Design review: a minibinder against a PVC group ester cyclase

The target is an ester cyclase from the PVC group, possibly a single domain of the protein, with this sequence: MSSANAAIARRWFEEVWNQRRTETIFELSAPAGLGATEFGPVADAQAFLDLVYLPFVTGFPDLRVDVEDVVSERDQAVVRWRAIGTHTGDVLGVPATGKRVSFRGVTWLGLRAGKLAQCWDSWNAHGLLQTLQGGPPAASVTLL

The starting design is an 82-residue minibinder: SHQDIKLLKNLYSQFQNLLKIVRKRKRKAGGDSDSHRNLRRLARAIRRALRLIKKAIKEIKKDGNHHHFHEVLSFVFSFFFF

In silico complex, binder last:
Amino acid sequence: MSSANAAIARRWFEEVWNQRRTETIFELSAPAGLGATEFGPVADAQAFLDLVYLPFVTGFPDLRVDVEDVVSERDQAVVRWRAIGTHTGDVLGVPATGKRVSFRGVTWLGLRAGKLAQCWDSWNAHGLLQTLQGGPPAASVTLL
Amino acid sequence: SHQDIKLLKNLYSQFQNLLKIVRKRKRKAGGDSDSHRNLRRLARAIRRALRLIKKAIKEIKKDGNHHHFHEVLSFVFSFFFF
């Protein structure tokens, strides 16, 4: 059970973010949709595609999101990840800067019947924007 | 600052477009389905984000008050996860 959920979590990151396989978003999302989280109410696969995937792939066309570790138990999986990309498109209200950056975060997944039913992230989005705009150093964000 | 207002305006426009998409999808979903309930919750959260962004813009324009700026960004950025 938990090893299967860890494999699903790893598959999400690799296929969606590194292979640009948008079919995986719909394949792995629960039929009732992705529930709202404390940090981001995403209702379903289409909302993730429109709100998150397309903006970040537009902003960082070379984006990779590498899984550093996964811990899973029962119906949950927690992923520690590192993203790397070059800011050559507009995203998060910031016009392209050409900067290459790395940033880290954690995604907590709730799974139901082998599908992603809940997502909760912690990552330093404001720090990323500050770094792209030439601001002071930010935790978990590295200008490369 | 002018840069902070520009950021907030760009985010406002992005969330307005997303609200239109969510509302259309909500109308197409069955009225008592899980999908409709989730889309209603999402639409409500997007409307809250729009109100908070507008309030933050007004406070910065009025007297340069950035007190709520970072809290508003934190809420807005909670919509973006990997």

Every statement about binding here rests on prediction, with structures and outcomes alike computed rather than measured.

The first design mutates binder leucine 39 to isoleucine in helix 2, where the leucine only grazes target Asp44. The mutation is predicted to be neutral. Ile39 makes no stable target contact, and binder Phe82 loses its contact with target Phe13. So marginal a position probably has little to gain from different branching. The starting design remains the running best.

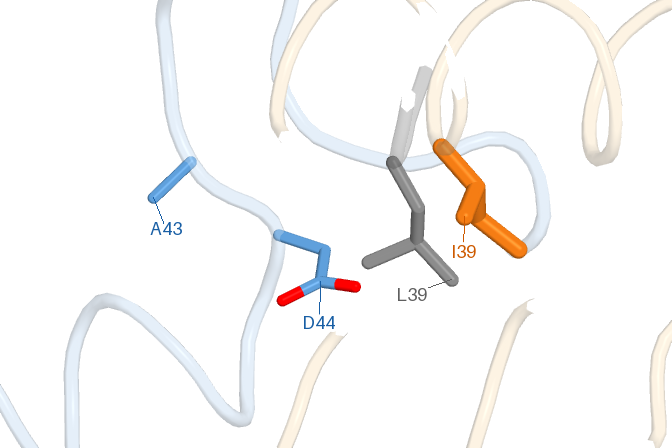
Leucine 39 to isoleucine, with the old side chain in gray, the new one in orange, and target Ala43 and Asp44 in blue. Throughout, dashed lines are the polar contacts of just the one model drawn; the discussion ignores those that don't recur across predictions.

The second design changes phenylalanine 82 to methionine at the tip of the binder's C-terminal loop. The ring nestles among target Phe13, Trp17, Phe56, Trp81, Phe103 and Trp123, while the backbone hydrogen-bonds to target Trp12 and Asp121. Predicted affinity falls. Met82 keeps those bonds and adds another to Trp17, but loses Phe56, Phe103 and Trp123, and contacts shift elsewhere. A slender, flexible chain probably fills this aromatic pocket less well than a ring.

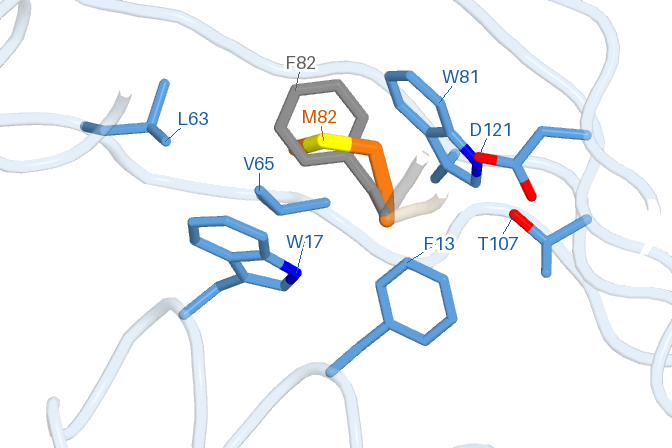
Phenylalanine 82 to methionine, among target residues including Phe13, Trp17, Trp81 and Asp121.

Next, the same pocket residue of the binder goes from phenylalanine 82 to leucine. This design underperforms the running best in silico. Leu82 makes the same backbone bonds as methionine, but its side chain rests against only target Trp17 and Trp81. Hydrophobicity alone appears unable to replace the ring's broad, flat surface.

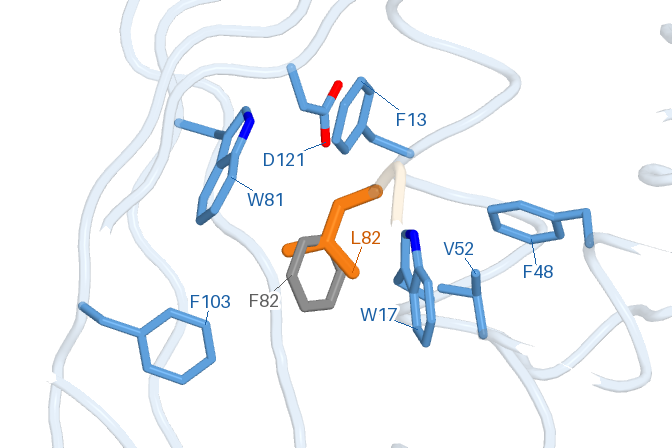
Phenylalanine 82 to leucine, among target residues including Trp17, Trp81 and Phe103.

In binder helix 1, mutating arginine 25 to phenylalanine replaces a side chain that forms a salt bridge with target Asp44 and lies against Gln46. The change is computed to be strongly unfavorable. No reliable bound arrangement emerges, so new contacts cannot be assigned. A plausible cause is the loss of charge pairing at a polar patch.

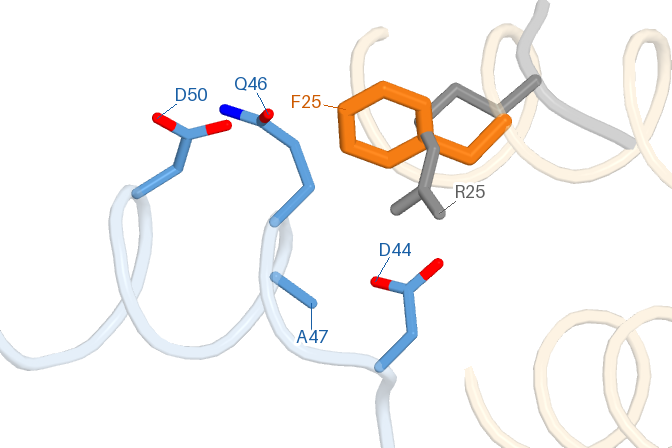
Arginine 25 to phenylalanine, with target Asp44, Gln46, Ala47 and Asp50.

Changing binder arginine 25 to tyrosine offers the same target Asp44 and Gln46 a ring bearing a hydroxyl. Predicted affinity drops sharply, and the binder cannot be placed with confidence. The hydroxyl apparently does not make up for arginine's positive charge and flexible reach.

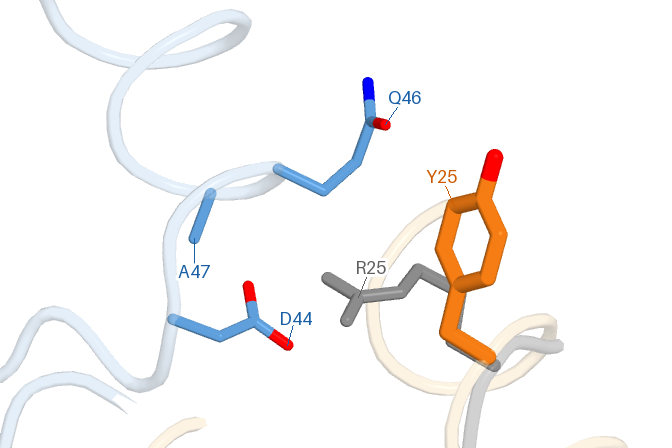
Arginine 25 to tyrosine, laid onto the earlier design's pose beside target Asp44, Gln46 and Ala47.

The sixth design takes phenylalanine 77 to tryptophan in binder helix 3, where the original ring lies against target Ala125, His126 and Leu129. The mutation is expected to reduce affinity. Trp77 reaches target Phe56, Trp123 and Leu128 but leaves His126. Among other shifts, binder Leu73 also loses His126, and binder Leu7 trades target Leu129 for Val94. The larger ring may gain its contacts by unsettling its neighbors along the target helix.

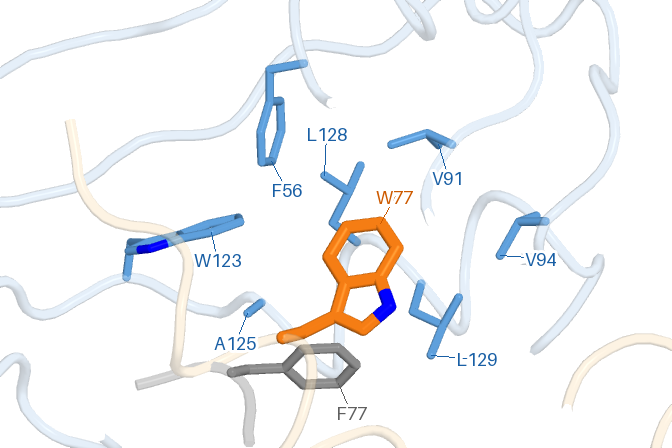
Phenylalanine 77 to tryptophan, with target residues including Phe56, Trp123, Ala125 and Leu129.

Also in binder helix 3, phenylalanine 79 to leucine alters a residue that rests on target Pro41. This is predicted to be deleterious. Leu79 still meets Pro41, but binder Phe80 loses its backbone hydrogen bond to target Trp123, suggesting that the ring at 79 helps position the adjoining loop.

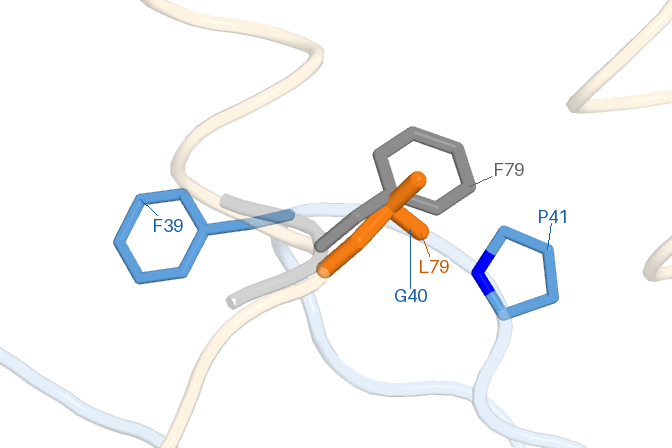
Phenylalanine 79 to leucine, beside target Phe39, Gly40 and Pro41.

Mutating binder phenylalanine 79 to alanine puts a methyl group in place of the ring on target Pro41. The design underperforms by a wide margin in silico and yields no dependable model of the complex. Alanine probably removes support that leucine partly preserves.

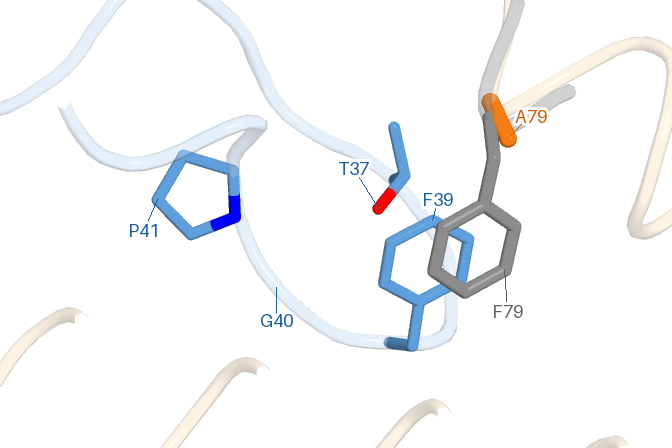
Phenylalanine 79 to alanine, with target Thr37, Phe39, Gly40 and Pro41.

The ninth design changes glutamine 3 to serine near the start of binder helix 1, where the glutamine brushes target Gln133. Predicted affinity is essentially unchanged. Ser3 has no persistent target partner, so the original contact probably contributes little. The starting design is still the running best.

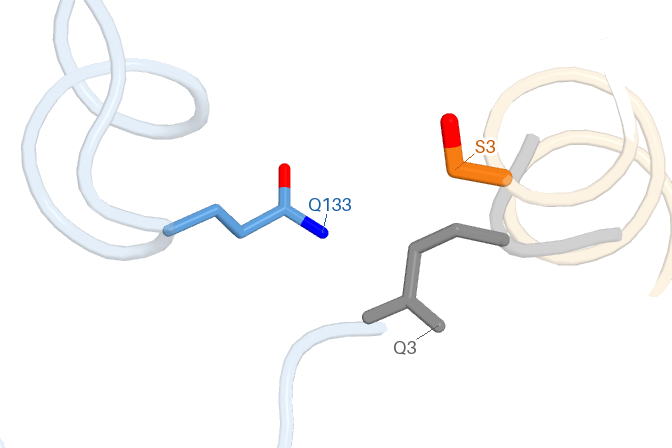
Glutamine 3 to serine, with target Gln133.

Back at the binder residue lying on target Pro41, phenylalanine 79 to valine introduces a branched hydrophobic side chain. The mutation is predicted to be highly deleterious, and the binding mode becomes uncertain. Valine's short reach is a likely cause, as with alanine, and its poor helix propensity may add to the cost.

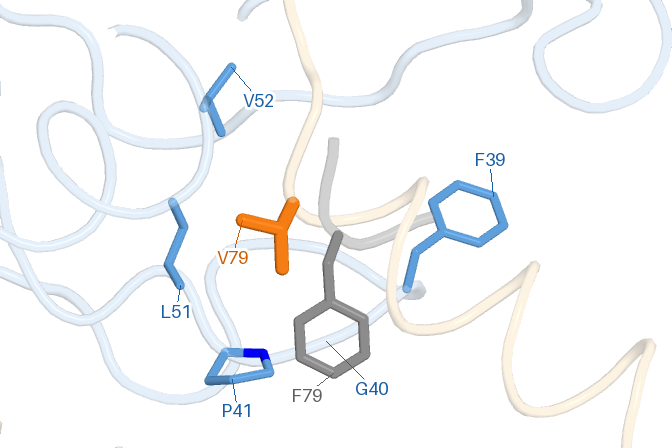
Phenylalanine 79 to valine, with target Phe39, Gly40, Pro41, Leu51 and Val52.

In binder helix 2, serine 35 to leucine replaces a residue in glancing contact with target Ala32. This design outperforms the running best in silico, and Leu35 is carried forward. The leucine lies against target Asp44, while binder Phe79 loses its contact with target Pro41. Leucine cannot pair with a charge, so the benefit may come from covering more surface beside the salt bridge, or from its greater preference for a helix.

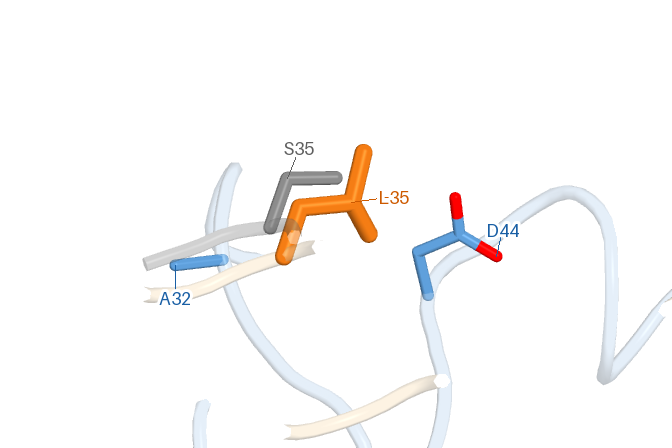
Serine 35 to leucine, with target Ala32 and Asp44.

On that background comes phenylalanine 81 to glycine, in the binder's terminal loop, where the ring contacts target Phe48, Cys119 and Asp121. The change is computed to be neutral and is not kept. Gly81 only skims target Phe48, Val52, Asp121 and Trp123. The contacts do not explain why removing the ring costs so little.

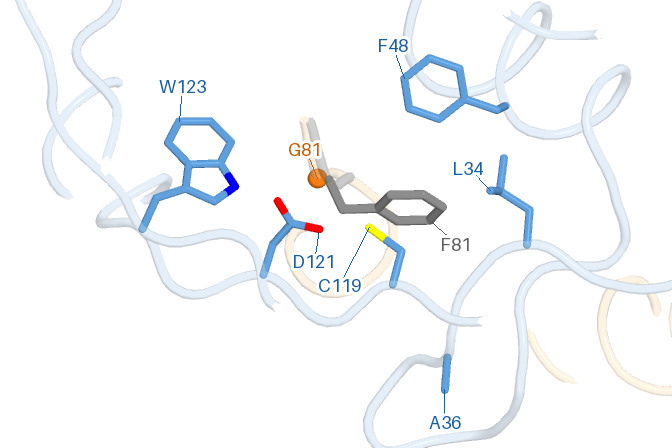
Phenylalanine 81 to glycine, with target residues including Phe48, Cys119, Asp121 and Trp123.

The thirteenth design mutates binder phenylalanine 82 to threonine. In the running best, this ring sits among target Trp17, Phe56, Val65, Trp81, Phe103 and Trp123, with backbone bonds to Trp12, Trp17 and Asp121. The mutation is expected to reduce affinity greatly, and no trustworthy pose results. A small, polar side chain likely leaves the hydrophobic pocket even emptier than methionine or leucine does.

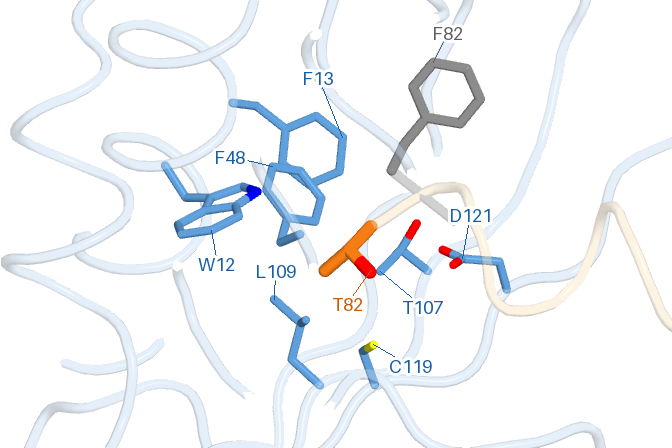
Phenylalanine 82 to threonine, with target residues including Trp12, Phe13, Phe48 and Asp121.

Binder phenylalanine 79 to asparagine follows, at a position whose ring now leans on target Leu51. Predicted affinity falls steeply. Asn79 meets target Gly40 instead, and among several rearrangements, binder Leu7 loses target Leu129 and binder Phe77 loses target His126. Together with the other substitutions here, this suggests that a large hydrophobic residue is needed to seat the surrounding interface.

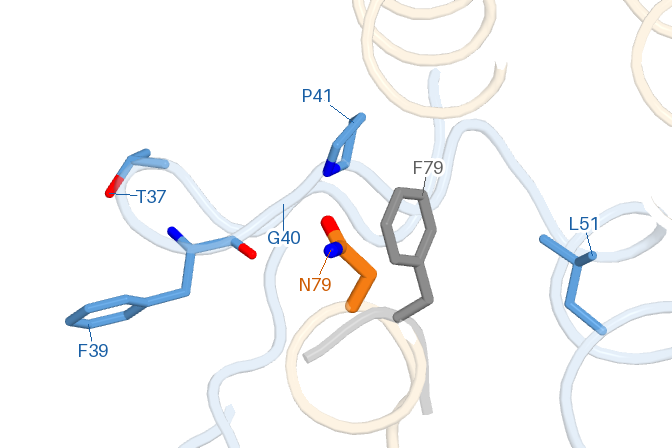
Phenylalanine 79 to asparagine, with target Thr37, Phe39, Gly40, Pro41 and Leu51.

Another design changes phenylalanine 75 to tyrosine in binder helix 3, where the ring has no lasting contact with the target. The mutation is predicted to be beneficial, and Tyr75 joins Leu35 in the running best. The tyrosine makes only faint contact with target Phe39, too little to explain the gain. Its hydroxyl may simply suit a partly exposed site.

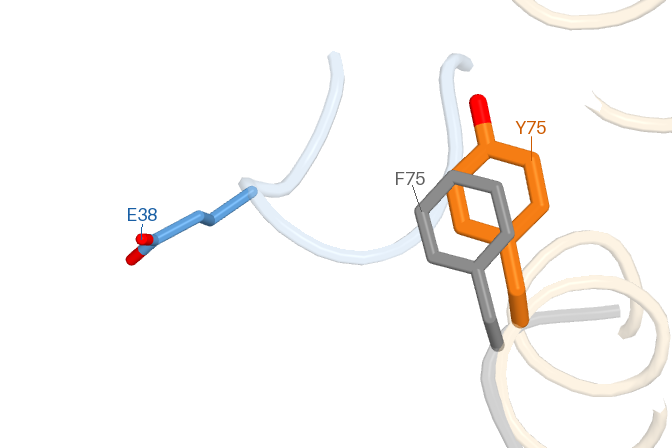
Phenylalanine 75 to tyrosine, with target Glu38.

In binder helix 1, leucine 18 to phenylalanine alters a residue that sits against target Leu51. The change is computed to be favorable and is retained. Phe18 keeps Leu51 and extends to target Pro55, while binder Ile21 gains target Asp50 and binder His70 loses its packing against target His126. The broader ring probably covers this hydrophobic helix face more fully.

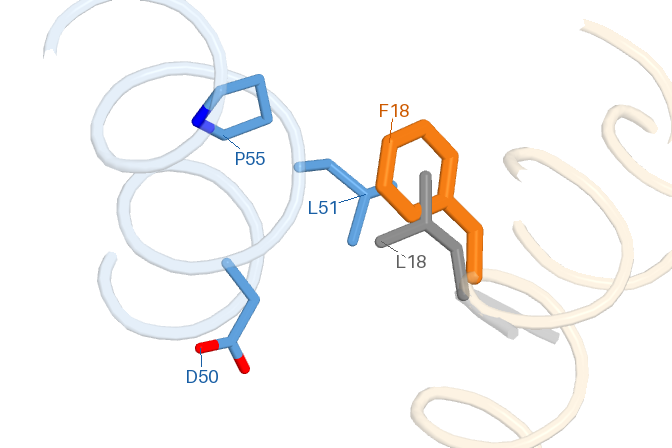
Leucine 18 to phenylalanine, with target Asp50, Leu51 and Pro55.

The overall best design combines serine 35 to leucine, phenylalanine 75 to tyrosine and leucine 18 to phenylalanine. It far outperforms the starting design in silico, and its interface is confidently predicted. Its sequence is: SHQDIKLLKNLYSQFQNFLKIVRKRKRKAGGDSDLHRNLRRLARAIRRALRLIKKAIKEIKKDGNHHHFHEVLSYVFSFFFF

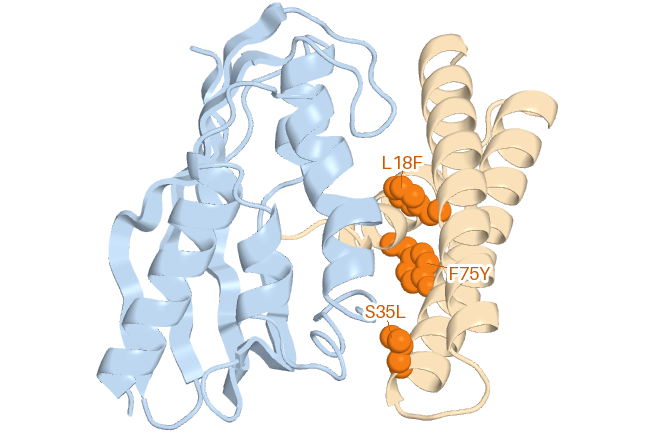
The final complex, with the target in pale blue, the binder in pale orange, and side chains that differ from the start as orange spheres.

For this target, the predictions favor a binder that places Phe82 in the aromatic pocket, with its backbone hydrogen-bonded to target Trp12, Trp17 and Asp121. They also favor phenylalanine at binder position 79, near target Pro41, and a positively charged Arg25 opposite target Asp44. At binder position 77, phenylalanine suits the target helix around His126 better than the bulkier tryptophan.

The predicted gains lie around this core, with a ring at binder position 18 across target Leu51 and Pro55, leucine at 35 and tyrosine at 75. Binder positions 3, 39 and 81 each tolerate the one substitution tried, even though Phe81 looks well packed. The changes the predictions most disfavor are small or polar side chains at binder positions 79 and 82, where even leucine falls short, and aromatic replacements for the arginine at 25.